# Mutational analysis of a minibinder against the histidine kinase domain of oat phytochrome A

The target was the histidine kinase domain of phytochrome A type 4 from Avena sativa.

Target sequence: YMRHAINNPLSGMLYSRKALKNTDLNEEQMKQIHVGDNCHHQINKILADLDQDSISEKSSCLDLEMAEFVFQDVVVAAVSQVLITCQGKGIRISCNLPERFMKQSVYGDGVRLQQILSDFLFISVKFSPVGGSVEISSKLTKNSIGENLHLIDLELRIKHQGLGVPAELMEQMFEEDNKEQSDEGLGLLVSRKLLRLMNGDVRHLREAGVSTFILTAELAS

Starting binder sequence: RKELVKLAIENFKEGLKKAQGYPARYYVFFFADFASIYKLFKPDDKDLQDSFKELIQKVFDKVNSS

Structure prediction before any mutation:
């Protein structure tokens, strides 16, 4: 089974990372260690999801693990997870995010939000032309719901050049009982269900040679 | 530090062998975990650099074949 096949190598890499934390690291090196911890945690989460049998049946049992996290950490880790595919196609990723928003601490499931972002970035890079670009932008709307209690409506946009994502893959994202699903389609389906648990959803727009995924979620502050 | 990076390279090599049949998406995410260690210290050891380049190529090949 997939999870069992790479558990020992994953544990060995975790050991190396933990041992390196105990050396003299500068601020930038500690930041890179933190990114690596987030990437390690996220792949273990995906493998754990696979151990619970069929993804379509498991998606009906998905739960969020709410905690405090910094939004910047999610974006940095997710971009880091797809960089190798960008380098292979000469694709540039740019972020148009407000600096205040990037450093904001929020309450939600940061690991799952990272999973969602990395899956949509992977698809955006896959269907971008060689030498193209992918732009991540965000909009955040704060709504007061009580004394010192706020909801944050997050909108993330992932824009890439090209003809967009194949219709078959988009159908897999919206069809829970699709009999034939690719790995990418199953990943997108799970990501959409996670966004729905966060009181959000996903839309896909095509405009003049540009394809945009619009992801919405609700967080707390 | 060089010894910890070497250990990470050996674990990633082992992981790639055991991950035959995994979708390309998993290779990419697994590589990101490993790359955070290698990029941190960018060893000047030629053998480690060559090993890293070989592993990158294996990940590229998997992604391009999917």
């Amino acid at each position: 089974y997939m999870r069992h096949a790479i558990n020992n190598p994953l544990s060995g890499m975790l050991y190396s990372r933990k041992a390196l934390k105990n050396t003299d690291l500068n601020e930038e090196q500690m930041k890179q260690i933190h990114v690596g911890d987030n990437c390690h945690h996220q792949i273990n989460k995906i493998l754990a999801d696979l151990d619970q049998d069929s993804i379509s049946e498991k998606s009906s049992c998905l739960d969020l693990e709410m905690a405090e996290f910094v939004f910047q950490d999610v974006v940095v880790a997710a971009v880091s997870q797809v960089l190798i595919t960008c380098q292979g196609k000469g694709i540039r990723i740019s972020c148009n995010l407000p600096e205040r928003f990037m450093k904001q601490s929020v309450y939600g499931d940061g690991v799952r939000l990272q999973q969602i972002l990395s899956d949509f970035l992977f698809i955006s890079v896959k269907f971008s032309p060689v030498g193209g670009s992918v732009e991540i932008s965000s909009k955040l709307t704060k709504n007061s719901i009580g004394e010192n209690l706020h909801l944050i409506d997050l909108e993330l946009r992932i824009k890439h050049q090209g003809l967009g994502v194949p219709a078959e893959l988009m159908e897999q994202m919206f069809e829970e009982d699709n009999k034939e699903q690719s790995d990418e389609g199953l990943g997108l389906l799970v990501s959409r269900k996670l966004l729905r648990l966060m009181n959000g959803d996903v839309r896909h727009l095509r405009e003049a040679g540009v394809s945009t995924f619009i992801l919405t979620a609700e967080l707390a502050s | 530090r060089k010894e910890l990076v070497k250990l990470a390279i050996e674990n990633f090599k082992e992981g790639l062998k055991k991950a035959q049949g995994y979708p390309a998406r998993y290779y990419v995410f697994f590589f990101a975990d490993f790359a955070s260690i290698y990029k941190l210290f960018k060893p000047d050891d030629k053998d480690l650099q060559d090993s890293f380049k070989e592993l990158i190529q294996k990940v590229f090949d998997k992604v391009n074949s999917s």

All structures and effects on binding were predicted computationally, and none was measured.

## Trial 1: K18L and S36Q

In the starting design, which served as the first template, K18 in helix 1 lay against target A5, and S36 in helix 2 hydrogen-bonded to target R17. Together, K18L and S36Q were predicted to weaken binding and were not kept. The variant could not be placed reliably on the target, so its contacts offered no explanation.

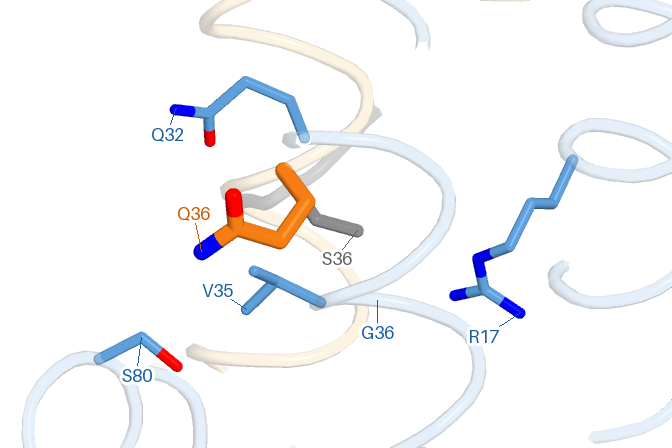
S36Q near target R17, Q32 and G36, with the old side chain in gray, the new one in orange and target residues in blue. Dashes in these pictures mark polar contacts in a single prediction; the discussion ignores those that don't recur across predictions.

## Trial 2: F34W and I37V

F34W enlarged a helix 2 residue that touched target M13, while I37V shortened one that touched target M13 and R17. Predicted affinity fell, and the template was unchanged. The modelled binding mode was too uncertain to implicate either mutation.

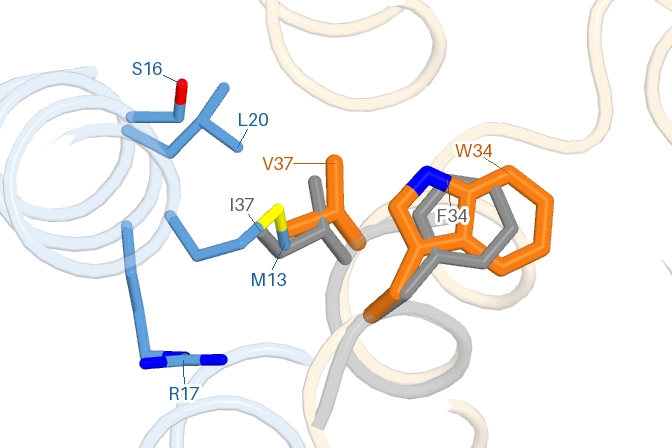
F34W and I37V beside target M13, S16, R17 and L20.

## Trial 3: V28P and L40A

V28P and L40A also altered helix 2, where V28 contacted target I84, T85 and F122, and L40 contacted target Q29, Q32 and I33. The pair was predicted to stabilize the complex and was carried forward. P28 retained only target I84, whereas A40 kept all of the leucine's partners and added a backbone hydrogen bond to target Q29. Binder A32 and K39 also reached target C39 and Q32, respectively. More compact side chains may have let the helix settle closer, although neither mutation was tested alone.

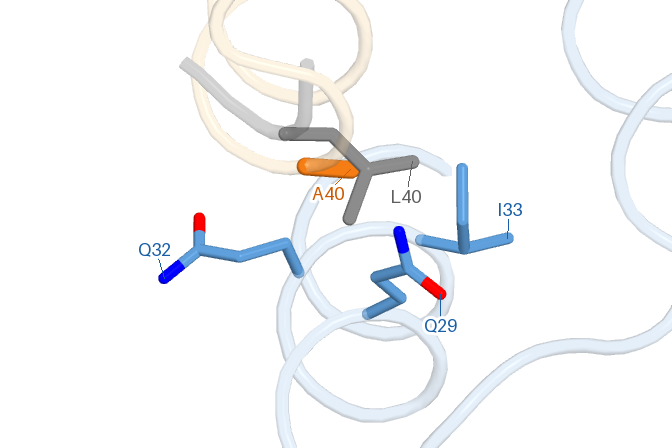
L40A beside target Q29, Q32 and I33.

## Trial 4: A19M

A19M lengthened a helix 1 side chain that only grazed target I6. Predicted affinity rose, and the variant became the template. Methionine likewise made little contact with I6, but binder I37 regained a contact with target M13, and binder Y22 lost its hydrogen bond to the backbone of target M2. The benefit may have been indirect, perhaps arising from packing within the binder.

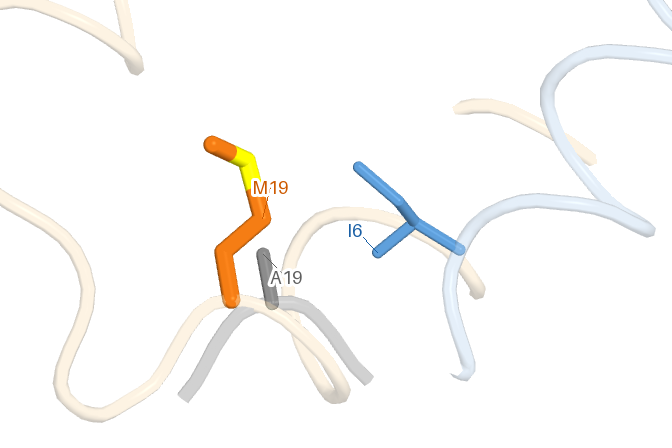
A19M near target I6.

## Trial 5: Y22F

Y22F removed the hydroxyl from a residue in the loop after helix 1, which hydrogen-bonded to target H4 and rested on target I6 and L47. The variant was predicted to bind worse and was set aside. Phenylalanine kept the nonpolar contacts and added target M2, suggesting that extra packing could not replace the polar group.

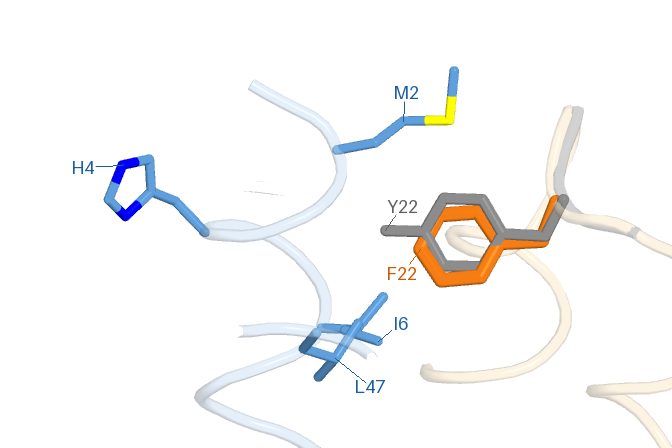
Y22F among target M2, H4, I6 and L47.

## Trial 6: A8I

A8I placed a branched side chain in helix 1, where alanine lightly brushed target M13 and S16. Predicted affinity fell sharply, and the mutation was discarded. Isoleucine packed against both residues, but binder F34 and I37 lost target M13, and binder D33 lost its backbone hydrogen bond with target R17. The added bulk probably crowded helix 2 away from this patch.

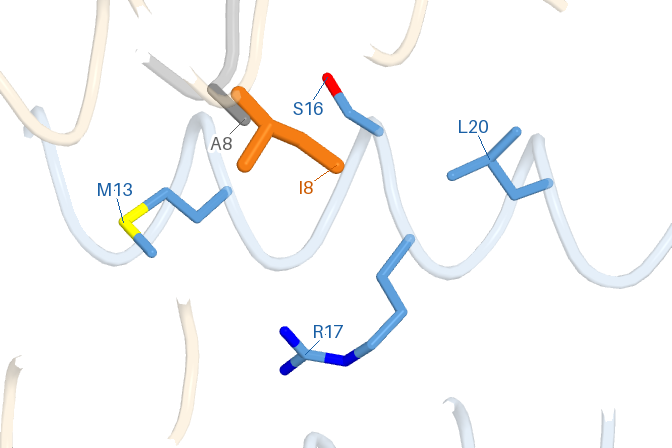
A8I facing target M13, S16, R17 and L20.

## Trial 7: I56E

I56E introduced a charge into helix 3 at a position touching target I84. It was predicted to strengthen binding and entered the template. Glutamate still touched I84, so the contacts did not explain the gain. A polar side chain may have better suited a partly exposed site.

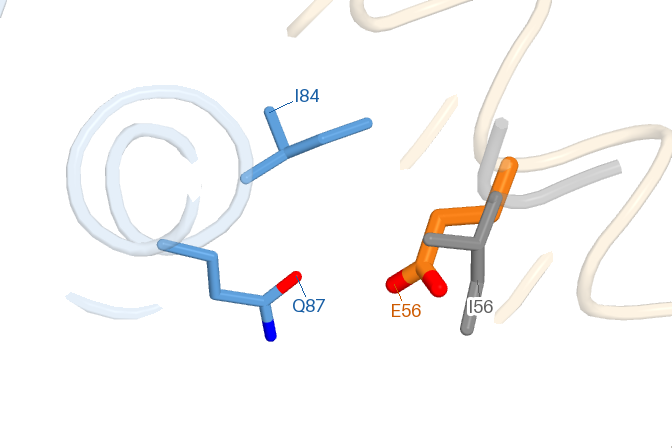
I56E near target I84 and Q87.

## Trial 8: F60L

F60L replaced a helix 3 ring that lay against target I84 and G88. Predicted affinity was essentially unchanged, and the template kept F60. Leucine reached the same residues, implying that this contact did not require an aromatic group.

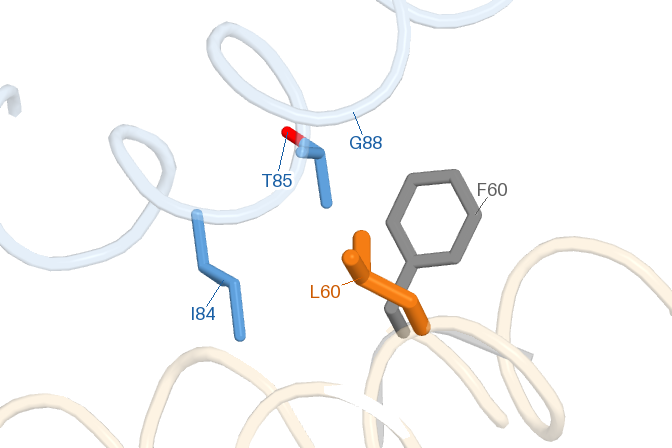
F60L beside target I84, T85 and G88.

## Trial 9: P23R and E56L

P23R changed a loop residue in marginal contact with target D183, and E56L changed the helix 3 residue next to target I84. The combination was predicted to destabilize the complex greatly and was dropped. R23 formed a salt bridge with target D183 and L56 retained target I84, but binder Y22 lost its hydrogen bond to target H4. Loss of proline's rigidity, the return of a hydrophobic residue at position 56, or both may have outweighed the new charge pair.

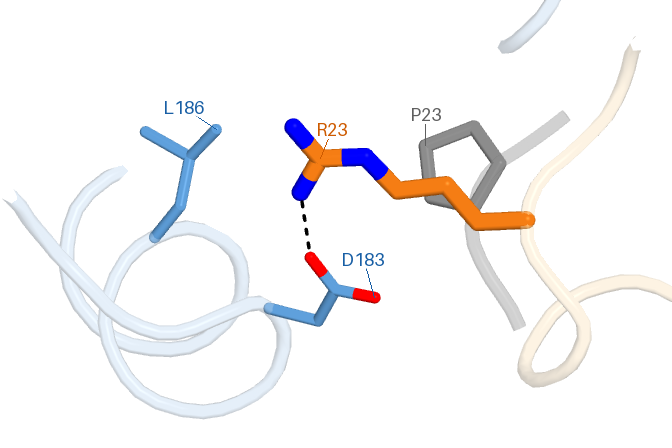
P23R near target D183 and L186.

## Trial 10: Y26D and F41V

Y26D and F41V removed aromatic rings from helix 2. Y26 had contacted target I46 and L50, and F41 had contacted target L20, L25 and Q29. The pair was expected to hurt binding and was not adopted. D26 made no persistent contact, and V41 reached only target L20. A short, charged aspartate seemed poorly matched to the hydrophobic surface around target I46, though this trial did not separate the mutations.

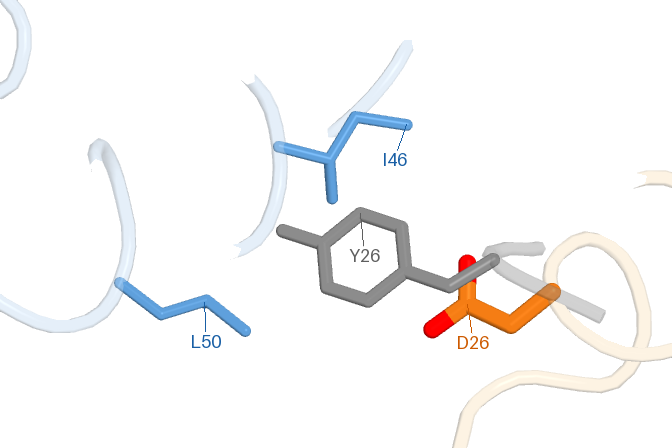
Y26D opposite target I46 and L50.

## Trial 11: I37Y

I37Y enlarged a helix 2 residue nestled among target M13, S16, R17 and L20. Binding was predicted to weaken, so isoleucine stayed. Tyrosine lost M13 while keeping the others, and binder N11 and E14 lost target P9. The ring was probably too large to fit without shifting helix 1.

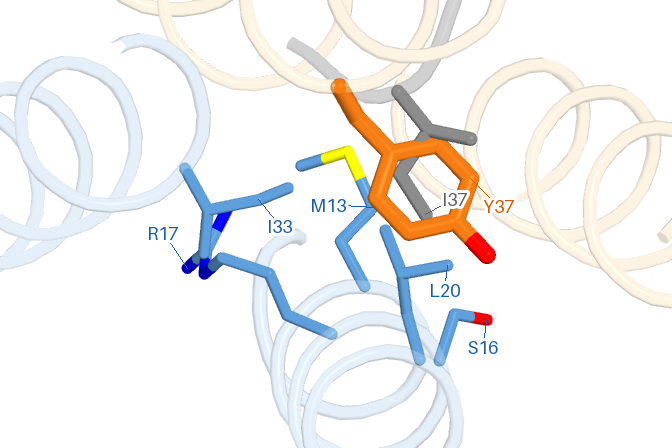
I37Y among target M13, S16, R17, L20 and I33.

## Trial 12: F29L

F29L altered a helix 2 residue that contacted target I46, Q81 and S118. The variant was predicted to bind better and became the template. Leucine kept Q81 and exchanged the other partners for target C39, Q42 and I43, while binder V63 moved from target F122 to T85. A smaller aliphatic side chain apparently fitted more closely against the target helix bearing C39.

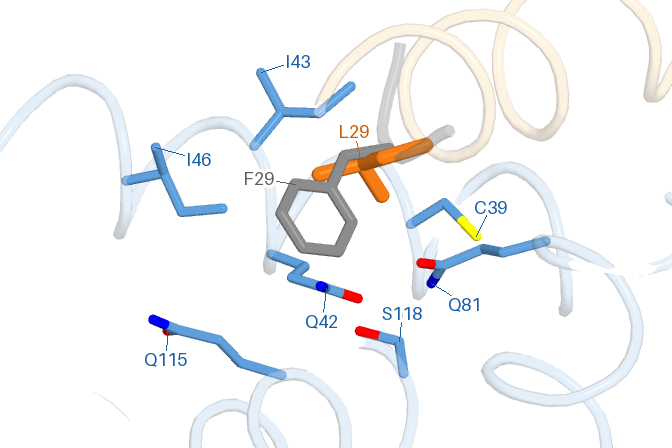
F29L among target C39, Q42, I43, I46, Q81 and S118.

## Trial 13: G15L

G15L added a side chain to helix 1 where glycine scarcely met target I6 and P9. Predicted affinity fell, and glycine was retained. Leucine contacted target I6, P9, L10 and M13, but binder A8 and N11 lost M13, and binder K18 lost I6. As at position 8, bulk may have prevented a close approach to the target.

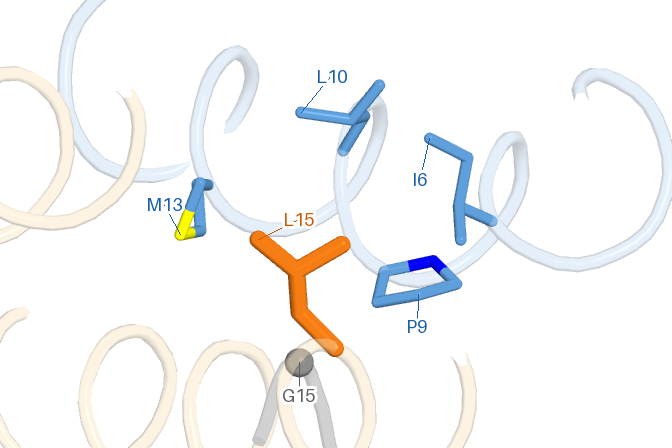
G15L facing target I6, P9, L10 and M13.

## Trial 14: Y22F

Y22F recurred on the updated template, where the loop tyrosine hydrogen-bonded to target H4 and touched target I6, L47 and L50. It was again predicted to destabilize the complex and was rejected. Phenylalanine contacted only target M2 and I6, consistent with the hydroxyl helping to position the ring.

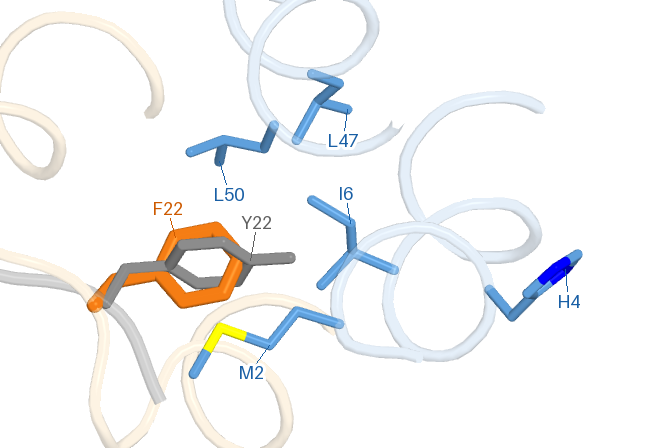
Y22F among target M2, H4, I6, L47 and L50.

## Trial 15: R1M and M19A

R1M changed the binder's N-terminal residue, which skimmed target L20, and M19A shortened the helix 1 residue that grazed target I6. The variant was predicted to bind worse, leaving the template in place. M1 touched target T23, while the restored alanine stayed at the fringe of target I6. Reversing the mutation from trial 4 plausibly contributed, but an effect of R1M could not be excluded.

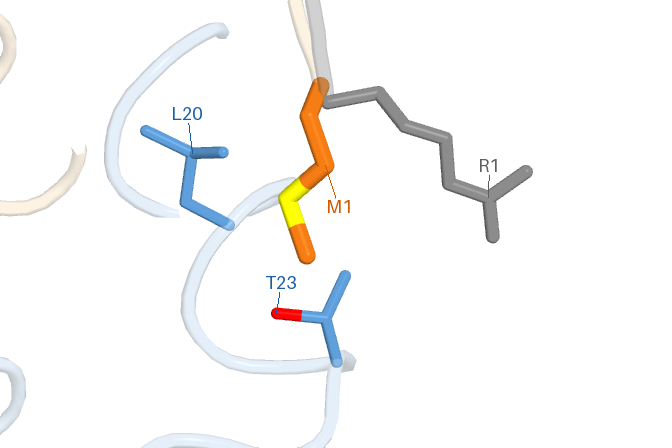
R1M near target L20 and T23.

## Trial 16: F41V

F41V was now made alone, at the helix 2 position contacting target L20, L25 and Q29. Predicted affinity stayed about the same, and the template kept F41. Valine retained only L20, and binder Y22 lost its hydrogen bond to target H4. New contacts from binder R1 and L4 to target L20 and S16 may have compensated. Although the templates differed, this pointed to Y26D as the likelier liability in trial 10.

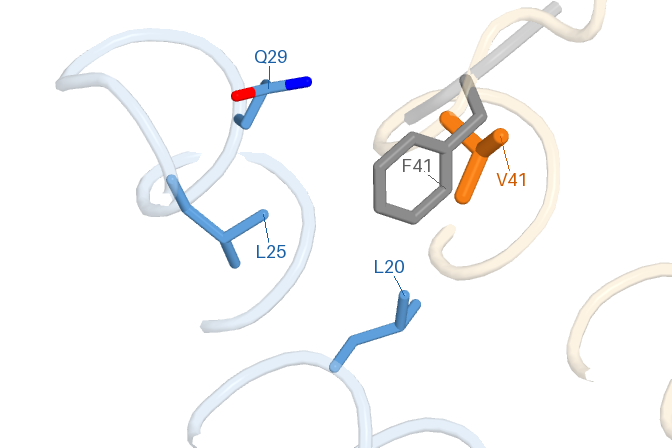
F41V beside target L20, L25 and Q29.

## Trial 17: L29Y and D33E

L29Y and D33E enlarged residues on adjacent turns of helix 2. L29 contacted target C39, Q42, I43 and Q81, while D33 formed a salt bridge with target R17, hydrogen-bonded to target H40 and touched target L10 and I43. The pair was predicted to weaken binding and was not kept. Y29 shifted toward target I46, S118 and F122 and hydrogen-bonded to target D119. E33 kept the salt bridge and H40 bonding but lost I43 and a backbone hydrogen bond with R17. Tyrosine partly recreated the contacts of the less favored F29, though either enlargement could have disturbed the fit.

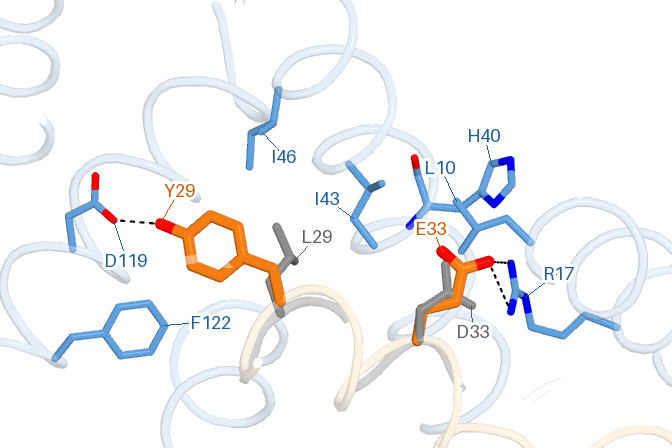
L29Y and D33E among target R17, H40, I43, I46, D119 and F122.

## Trial 18: N11H and E14L

N11H and E14L altered helix 1, where N11 touched target P9, G12 and M13, and E14 touched target P9. They were expected to hurt binding and were discarded. H11 lost M13, L14 kept P9, and binder Y22 lost target L47 and L50. The helix and adjoining loop may have shifted, but the cause could not be assigned to one mutation.

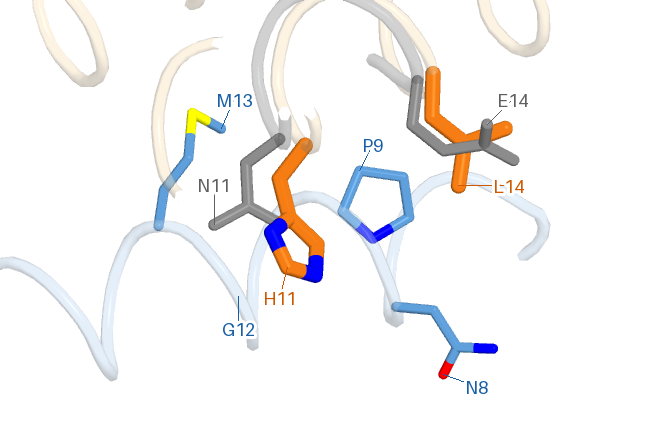
N11H and E14L beside target N8, P9, G12 and M13.

## Final design and interface preferences

The best design was the template from trial 12, carrying A19M, V28P, F29L, L40A and I56E. It was predicted to bind far better than the starting design, and its interface was modelled with confidence.

Final binder sequence: RKELVKLAIENFKEGLKKMQGYPARYYPLFFADFASIYKAFKPDDKDLQDSFKELEQKVFDKVNSS

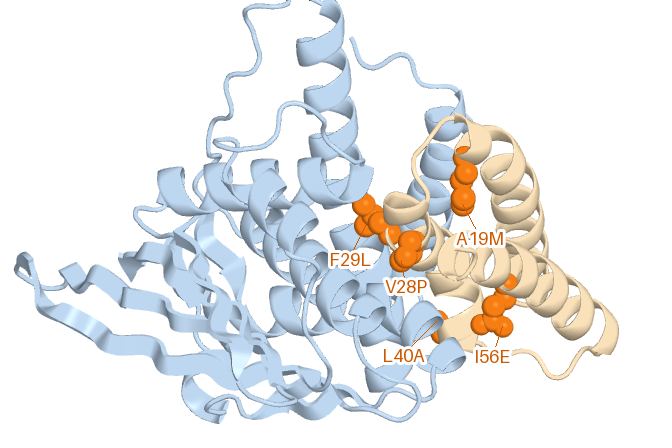
The final complex, with the target in pale blue, the binder in pale orange and side chains that differ from the start as orange spheres.

The predictions favored an interface centered on binder helix 2, with medium-sized aliphatic residues at position 29, against target C39 and I43, and at position 37, against target M13 and L20. Between them, binder D33 paired with target R17 and H40, and binder F34 covered target L10 and M13. Compact P28 and A40 were favored as a pair. Tyrosine was preferred to phenylalanine at binder position 22, near target H4 and I6, and probably to aspartate at position 26, against target I46. Binder M19 and E56 were favored despite adding no direct contacts, while positions 41 and 60 tolerated smaller hydrophobic residues.

The predictions disfavored bulk at binder positions 8 and 15, where alanine and glycine appeared to let helix 1 lie close to the target, and aromatic rings at positions 29 and 37. Overall, they favored a close, uncrowded fit over added contacts that came at the expense of neighboring ones.